Side-chain preferences of a minibinder against an archaeal AsnC-type protein

The starting design is an 86-residue minibinder that lays its first helix and fourth strand against the C-terminal region of its target, an HTH AsnC-type domain-containing protein from a Hadesarchaea archaeon. All structures and changes in binding described here are computed from predicted interfaces, and none is measured.

Target sequence: MPVVDDTDLKLLKLLSEDSRRTLRELGRQVGLSISAVRKRVEKLERKGVIKKYTVSVDYRKLELGLTAFLNLEVDPKELGKLIRQLSHYREVCEIHRITGNHNLLVKVRSRDVNSLNRFLEKITNSSGSVRELETLLAIESLEIH

Starting design: MKIEEEEIDIDGELDRKTRIKLHAKALKKFVEEVEEALKSGKLKKDDIAVFTRRFKVKKNGKPKILEVKGIFEGGILRVPEVKERR

Predicted structure:
């Protein structure tokens, strides 16, 4: 028996579109009673398939409209330490270990390029582990379901 | 394509902090140029543009040229790592 079935996948899709959908509405969409849907959703949460509920924010309206991806070459011995340090900065949204010479990809949000540059200086001053840096600035960000 | 040169004297070893400082300096200039060009209509989101800044540095009396490129393509400004040209 698979960990999730087709009904579970449909529930996940409906919740990913709008997690404020009621158990009644979900039940109508998948052909199940409210109690059956509740049991399935609770199972998905218990098993960690649903990790958390959150909101999607338009950060440009919060004057945090500069999105950048920092592609870092980091000494492998220092990766763990740097990741822990980065996880505490409010500018840091996502951290990914990736393959290749540039082995760490960091998504950051800042107000403007001056703020981004101050952040870059801060992380390079606090850590000697960053060997090289490539910056990608997103002029436009699109969210797709 | 726009190329700008700036002369910088460095005593001792050309180090990582200097390279990152020059990267950040070029990044700020490229952002300003891209934003102005987009605002004025000289640049469209679907256009491709390449910007270059070169920094002439002296290391132990010997000249070196460092180059930073900004590549605007597909609505993204990419600034690769600093390159030595000499």
């Amino acid at each position: 028996m698979p960990v999730v079935d087709d009904t579970d996948l449909k529930l996940l899709k409906l919740l990913s579109e709008d997690s404020r959908r009621t158990l009644r509405e979900l039940g109508r969409q998948v052909g199940l009673s409210i109690s059956a849907v509740r049991k399935r959703v609770e199972k998905l949460e218990r098993k960690g398939v649903i990790k958390k509920y959150t909101v999607s924010v338009d950060y440009r309206k919060l004057e945090l409209g500069l999105t950048a991806f920092l592609n870092l070459e980091v000494d492998p011995k220092e990766l763990g330490k740097l990741i822990r340090q980065l996880s505490h900065y409010r500018e840091v949204c996502e951290i990914h270990r990736i393959t290749g010479n540039h082995n760490l990809l960091v998504k950051v949000r800042s107000r403007d390029v001056n703020s981004l540059n101050r952040f870059l200086e801060k992380i390079t001053n606090s850590s000697g582990s960053v060997r090289e840096l490539e910056t990608l600035l997103a002029i436009e960000s699109l969210e797709i379901h | 394509m726009k190329i700008e040169e700036e002369e910088i004297d460095i005593d001792g070893e050309l180090d990582r902090k200097t390279r990152i400082k020059l990267h950040a300096k070029a990044l700020k200039k490229f952002v300003e140029e891209v934003e102005e060009a987009l605002k004025s209509g000289k640049l469209k989101k679907d256009d491709i543009a390449v910007f270059t800044r070169r920094f002439k540095v002296k290391k132990n009396g010997k000249p070196k040229i460092l180059e930073v490129k900004g590549i605007f393509e597909g609505g993204i400004l990419r600034v690769p790592e600093v390159k030595e040209r000499r």

The binder's strand pairs with a target strand, Val79 and Leu77 forming backbone hydrogen bonds with target Thr135 and Leu137, while Arg78 makes a salt bridge to target Glu134. Alongside, the binder's helix runs from Arg19 and Ile20, near target Glu132 and Thr124, to Leu27, Lys28 and Val31 around target Val113. Each variant is built on and compared with the best design so far, called the parent.

Mutating arginine 19, isoleucine 20 and valine 79 to glutamine, with leucine 27 to glutamate, gives a far poorer predicted binder. No reliable pose emerges, so new contacts cannot be described. In the parent, Leu27 lies against target Val113, Thr135 and Leu137, and burying a charge there is plausibly costly, although the other mutations may contribute.

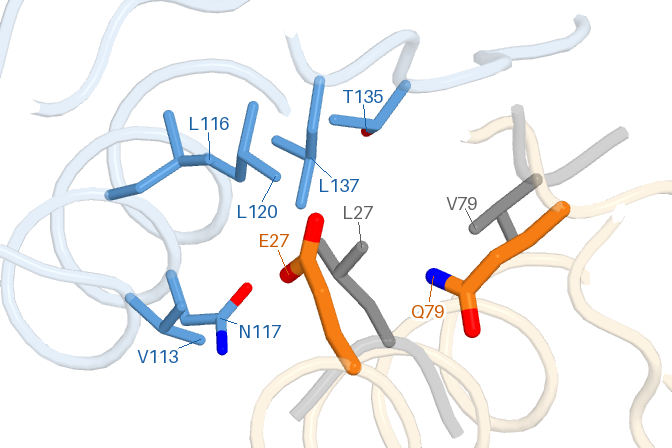
Leucine 27 to glutamate and valine 79 to glutamine near target Val113, Thr135 and Leu137, with old side chains gray, new ones orange and target residues blue. Throughout, dashed lines are the polar contacts of just the one model drawn; the text counts only contacts that most of the models share.

With lysine 17 to isoleucine, alanine 24 to glutamine, leucine 27 to isoleucine and lysine 28 to proline, predicted binding is about unchanged. Ile27 keeps only target Thr135, and Pro28 loses the hydrogen bond to target Asn114, while Gln24 reaches target Leu120. These differences may be minor or may offset one another, and the parent stays.

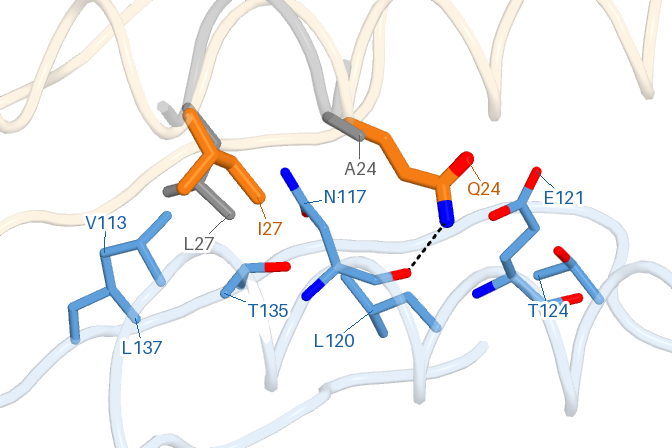
Leucine 27 to isoleucine and alanine 24 to glutamine, with target Val113, Asn117, Leu120 and Thr135.

A variant combining arginine 16 to lysine, arginine 19 to tyrosine, isoleucine 20 to leucine and alanine 24 to lysine performs much like the parent in silico. Leu20 adds contact with target Leu133, and Lys24 with target Leu120. Tyr19 gives up the salt bridge to target Glu132, which therefore seems dispensable in this setting.

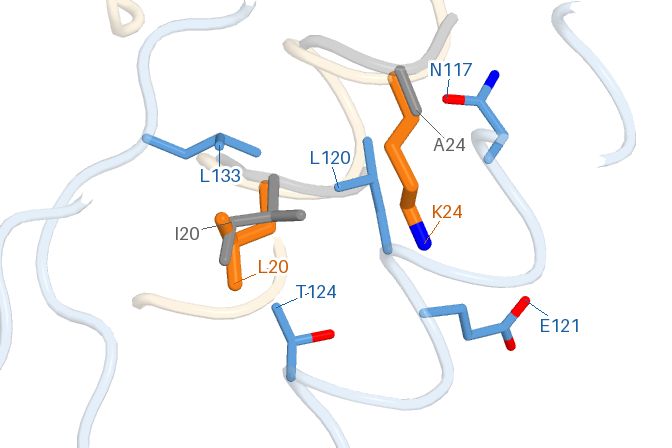
Alanine 24 to lysine and isoleucine 20 to leucine, with target Asn117, Leu120, Thr124 and Leu133.

The combination of histidine 23 to asparagine, leucine 27 to glutamate, isoleucine 76 to lysine and leucine 77 to valine underperforms severely in silico. Again the complex cannot be placed with confidence. The shared Glu27 strengthens the suspicion that this hydrophobic patch rejects charge, but the parent's contacts from His23 to target Thr135 and from Leu77 to target Leu137 are also at stake.

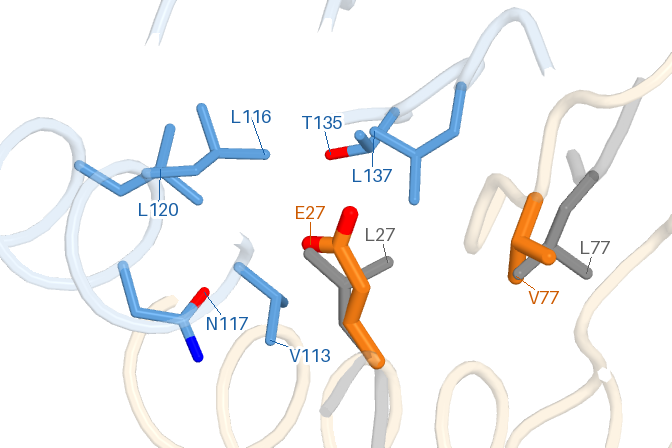
Leucine 27 to glutamate and leucine 77 to valine, laid onto the parent's pose near target Val113, Thr135 and Leu137.

Arginine 19 to alanine, histidine 23 to tyrosine, lysine 28 to glutamate and glycine 75 to asparagine together leave the modelled interface about level. Tyr23 still hydrogen-bonds to target Thr135 and also touches target Leu120, so a larger polar ring appears to fit. Asn75 trades a backbone bond with target Ile139 for a hydrogen bond to target Glu140. The bonds from binder positions 19 and 28 disappear without net cost.

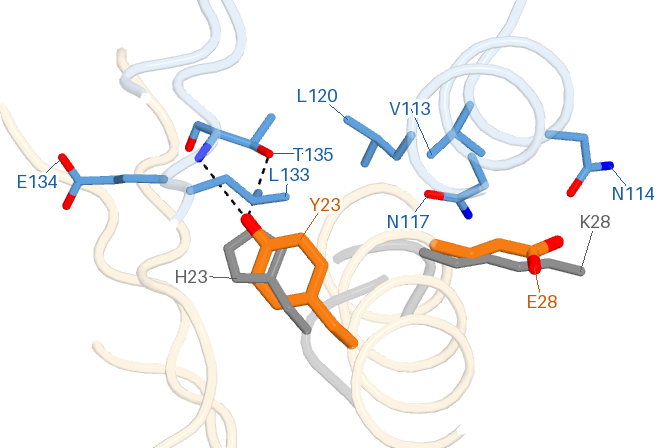
Histidine 23 to tyrosine and lysine 28 to glutamate, with target Val113, Asn114, Leu120 and Thr135.

The single mutation isoleucine 20 to phenylalanine yields a better predicted binder. Where isoleucine rests only on target Thr124, the ring also covers target Val130, Glu132 and Leu133. It probably fills a space between the target's helix and strand that the aliphatic side chains leave partly open. Binder Arg16 and Arg19 also gain hydrogen bonds to the target backbone. This variant becomes the parent.

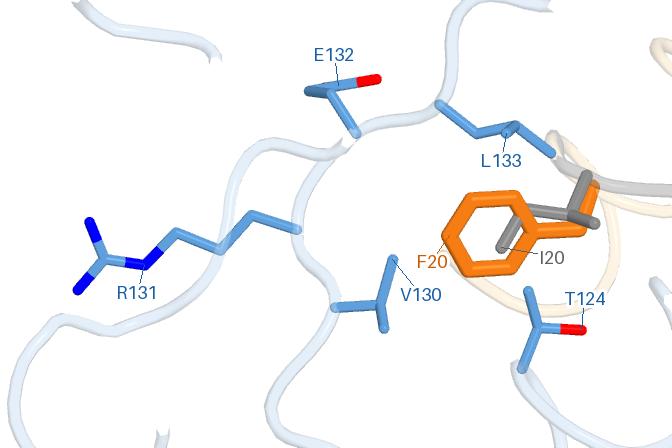
Isoleucine 20 to phenylalanine, with target Thr124, Val130, Glu132 and Leu133.

After arginine 16 to serine, leucine 38 to methionine, leucine 77 to isoleucine and arginine 78 to asparagine, the modelled interface deteriorates sharply. Ser16 loses the hydrogen bond to the backbone of target Gly128, and Asn78 offers target Glu134 a neutral hydrogen bond in place of a salt bridge. Ile77 preserves the strand pairing. Loss of the arginines is a plausible cause, though neither is tested alone.

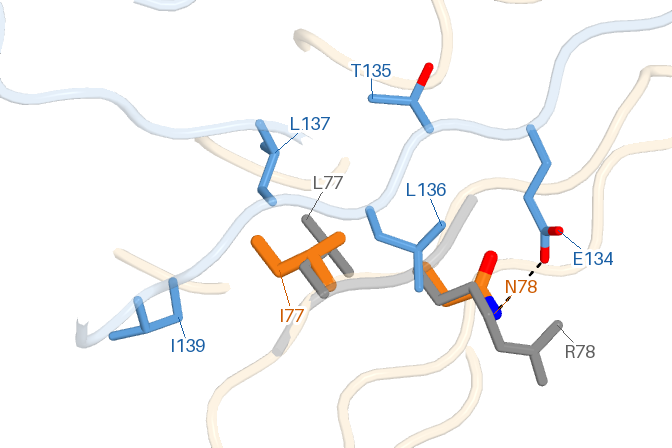
Leucine 77 to isoleucine and arginine 78 to asparagine, with target Glu134, Leu136, Leu137 and Ile139.

Changing lysine 64 to valine, in the third strand, makes no appreciable difference to predicted binding. Neither residue engages the target. Elsewhere, binder Lys45 and Phe72 lose their contacts with target Glu140 and Ile139, suggesting that this edge of the interface is loosely held.

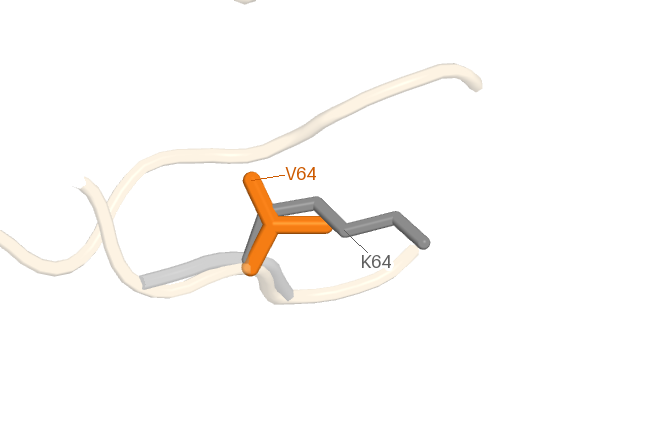
Lysine 64 to valine, with no target residue close enough to draw.

Alanine 24 to asparagine, lysine 45 to aspartate, isoleucine 76 to methionine and valine 82 to asparagine produce a poorer predicted binder. Asn24 adds contact with target Leu120 and Met76 stays on target Leu136, but binder Leu27 slips off target Val113. Asp45 removes the salt bridge to target Glu140. Since that bridge has already lapsed without penalty, introducing a like charge may matter more than losing the pair.

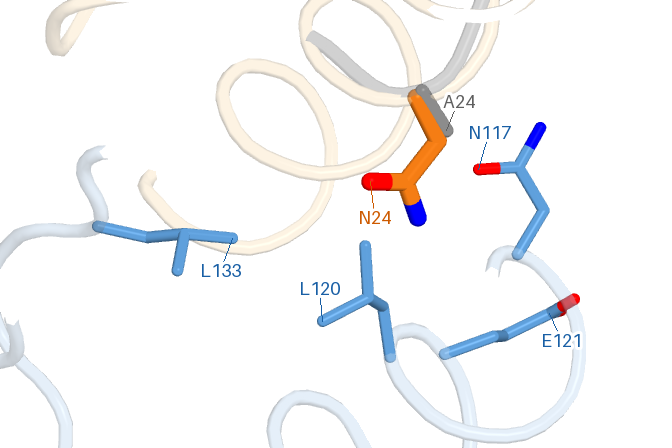
Alanine 24 to asparagine, with target Asn117, Leu120, Glu121 and Leu133.

Lysine 83 to arginine neither outperforms nor underperforms the parent in silico. The mutation conserves the charge of a loop residue that has no stable contact with the target before or after.

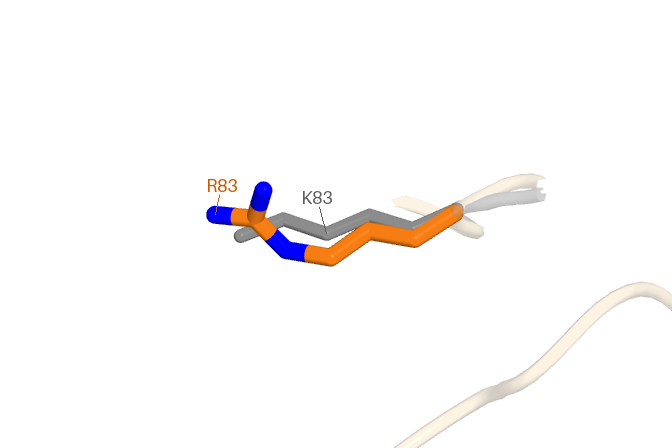
Lysine 83 to arginine, with no target residue within drawing range.

With threonine 18 to valine, alanine 24 to arginine, valine 31 to serine and glutamate 81 to proline, the modelled interface improves. Arg24 keeps the backbone hydrogen bond to target Asn117, extends over target Leu120 and forms a salt bridge with target Glu121. Pro81 gives up hydrogen bonds to target His102 and Leu133, but rests against target Glu132 and Glu134 and removes a negative charge from their vicinity. Ser31 still touches target Val113, and Val18 makes no lasting contact. Better charge matching may explain the gain, although no mutation can be credited alone. All four pass into the new parent.

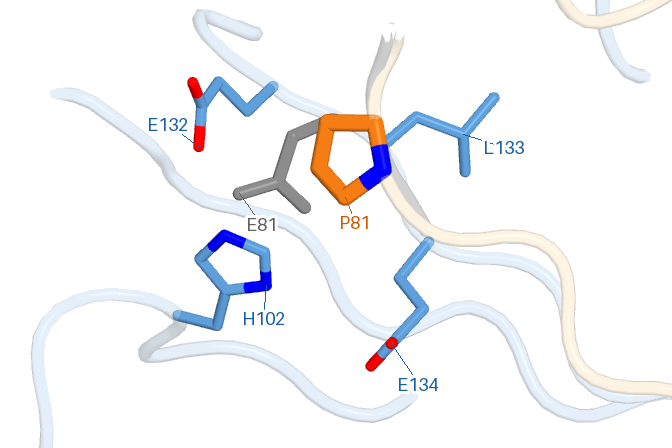
Glutamate 81 to proline, with target His102, Glu132, Leu133 and Glu134.

A variant carrying leucine 27 to tyrosine, valine 34 to alanine, leucine 77 to alanine and valine 79 to phenylalanine is a much poorer predicted binder. Tyr27 shifts from target Thr135 and Leu137 toward Leu116 and Leu120, and binder Arg24 loses its bonds to target Asn117 and Glu121. Ala77 no longer covers target Leu137, which Phe79 now touches. The strand pairing survives, so the likely fault is side-chain fit, with bulky rings displacing the helix.

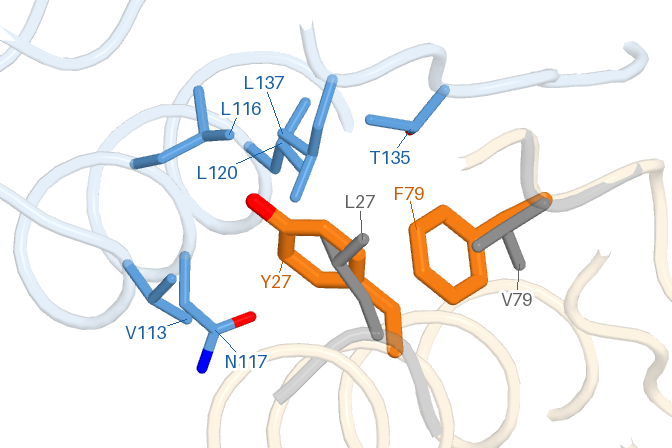
Leucine 27 to tyrosine and valine 79 to phenylalanine, with target Leu116, Leu120, Thr135 and Leu137.

On this parent, lysine 83 to arginine again leaves predicted binding essentially where it was. This time the arginine forms a salt bridge with target Glu132, which the lysine does not. A peripheral ion pair may gain little over contact with water, and the mutation is not retained.

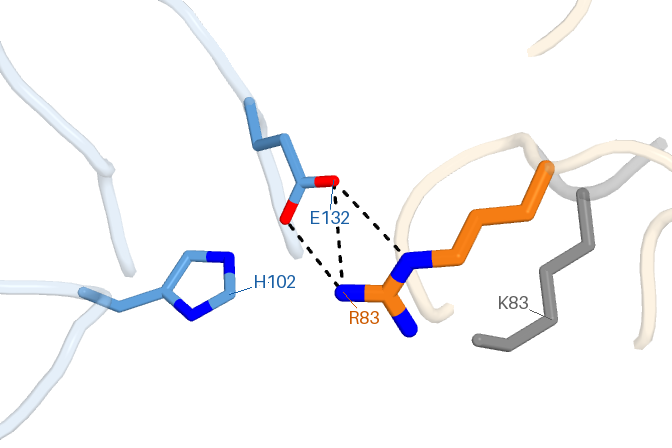
Lysine 83 to arginine, with target His102 and Glu132.

Proline 80 to arginine gives a comparable predicted binder. The proline only grazes the target strand, whereas arginine pairs with target Glu134. That glutamate already has binder Arg78 as a partner, and binder Leu27 and Ser31 lose contact with target Val113, either of which could limit the benefit.

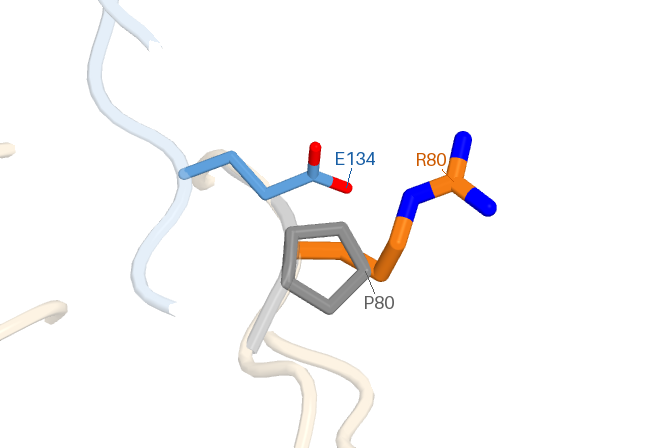
Proline 80 to arginine, with target Glu134.

The modelled interface holds steady with glutamate 4 to leucine. This position in the first strand has no consistent contact with the target, so the added hydrophobic surface presumably finds no partner.

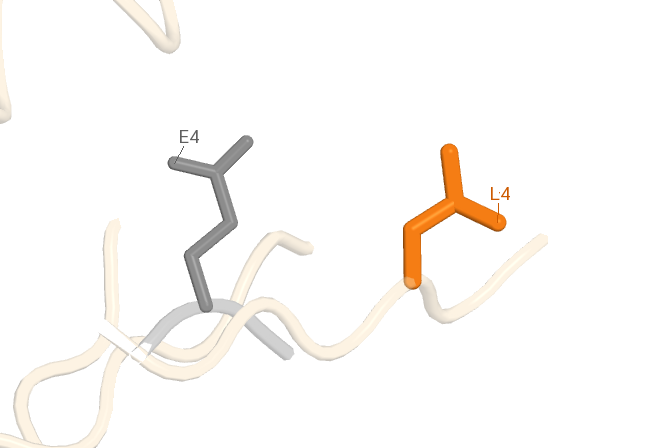
Glutamate 4 to leucine, with the old binder laid onto the new pose and no target residue near enough to draw.

Lysine 28 to leucine, phenylalanine 72 to tyrosine, arginine 78 to methionine and valine 79 to histidine together underperform by a wide margin in silico. Met78 still lies against target Glu134 and Leu136 but cannot form the salt bridge. Leu28 exchanges the hydrogen bond to target Asn114 for contact with Val113, which binder Leu27 and Ser31 leave. Tyr72 and His79 keep their predecessors' contacts. As position 28 has tolerated other residues, the lost charge at 78 and added bulk at 79 are the likelier causes.

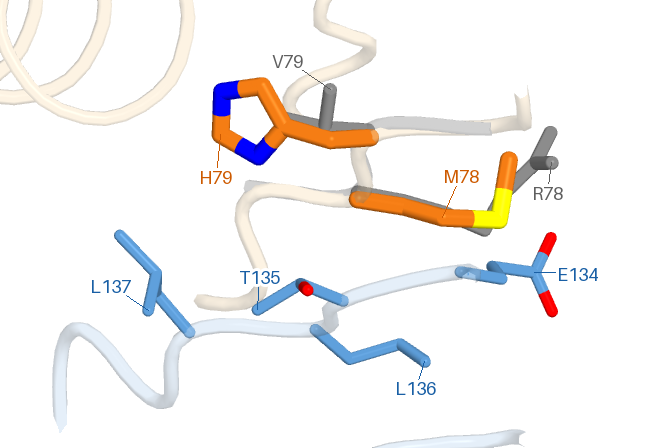
Arginine 78 to methionine and valine 79 to histidine, with target Glu134, Thr135, Leu136 and Leu137.

Lysine 29 to arginine is on a par with the parent in silico. Although it belongs to the interface helix, neither side chain settles on the target, and small contact gains elsewhere bring no advantage.

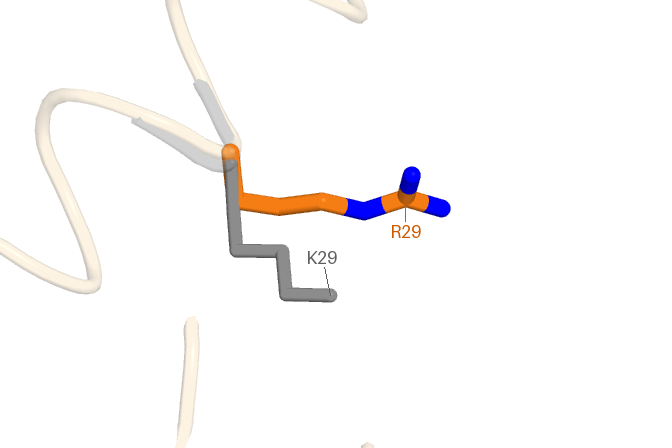
Lysine 29 to arginine, with no target residue close enough to draw.

Predicted binding is likewise unmoved by lysine 2 to leucine. Both residues remain clear of the target at the binder's N-terminus, and the parent is kept.

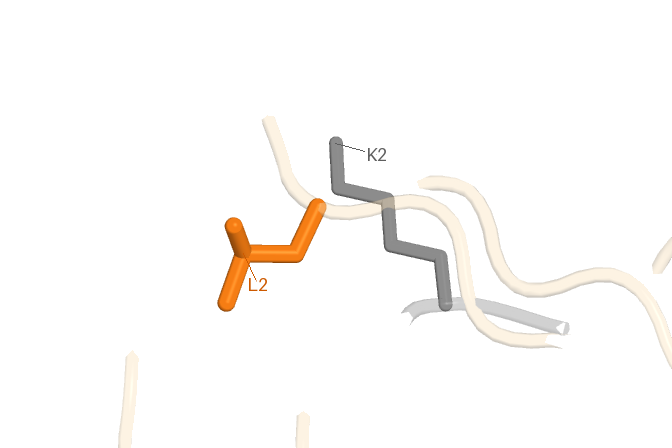
Lysine 2 to leucine, with the old binder laid onto the new pose and no target residue within drawing range.

The best design thus carries Val18, Phe20, Arg24, Ser31 and Pro81. It is a far better predicted binder than the starting design, and its interface is modelled with confidence.

Final design: MKIEEEEIDIDGELDRKVRFKLHRKALKKFSEEVEEALKSGKLKKDDIAVFTRRFKVKKNGKPKILEVKGIFEGGILRVPPVKERR

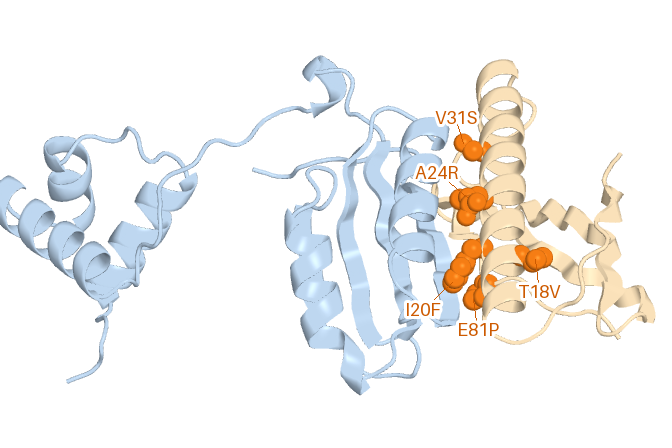
The whole final complex, with the target pale blue, the binder pale orange and side chains that differ from the start as orange spheres.

For this target, the predictions favor a binder strand paired with target Thr135 and Leu137, beside a closely fitted helix. On that helix they favor phenylalanine at position 20, between target Thr124 and Leu133, the only gain traced to a single mutation. Position 23 suits a ring that hydrogen-bonds to target Thr135, and position 27 a medium-sized aliphatic residue. Arginine at 24, facing target Glu121, and proline at 81, beside target Glu132 and Glu134, are favored as part of a group.

On the strand, the predictions favor keeping Leu77, Arg78 and Val79. Every variant altering any of them is a much poorer predicted binder, though always with other mutations present. The changes to avoid appear to be a negative charge or bulky ring at 27, a neutral residue at 78, a larger or polar one at 79, and possibly an acid at 45 near target Glu140. Extra salt bridges from the C-terminal loop and mutations away from the interface bring no predicted benefit.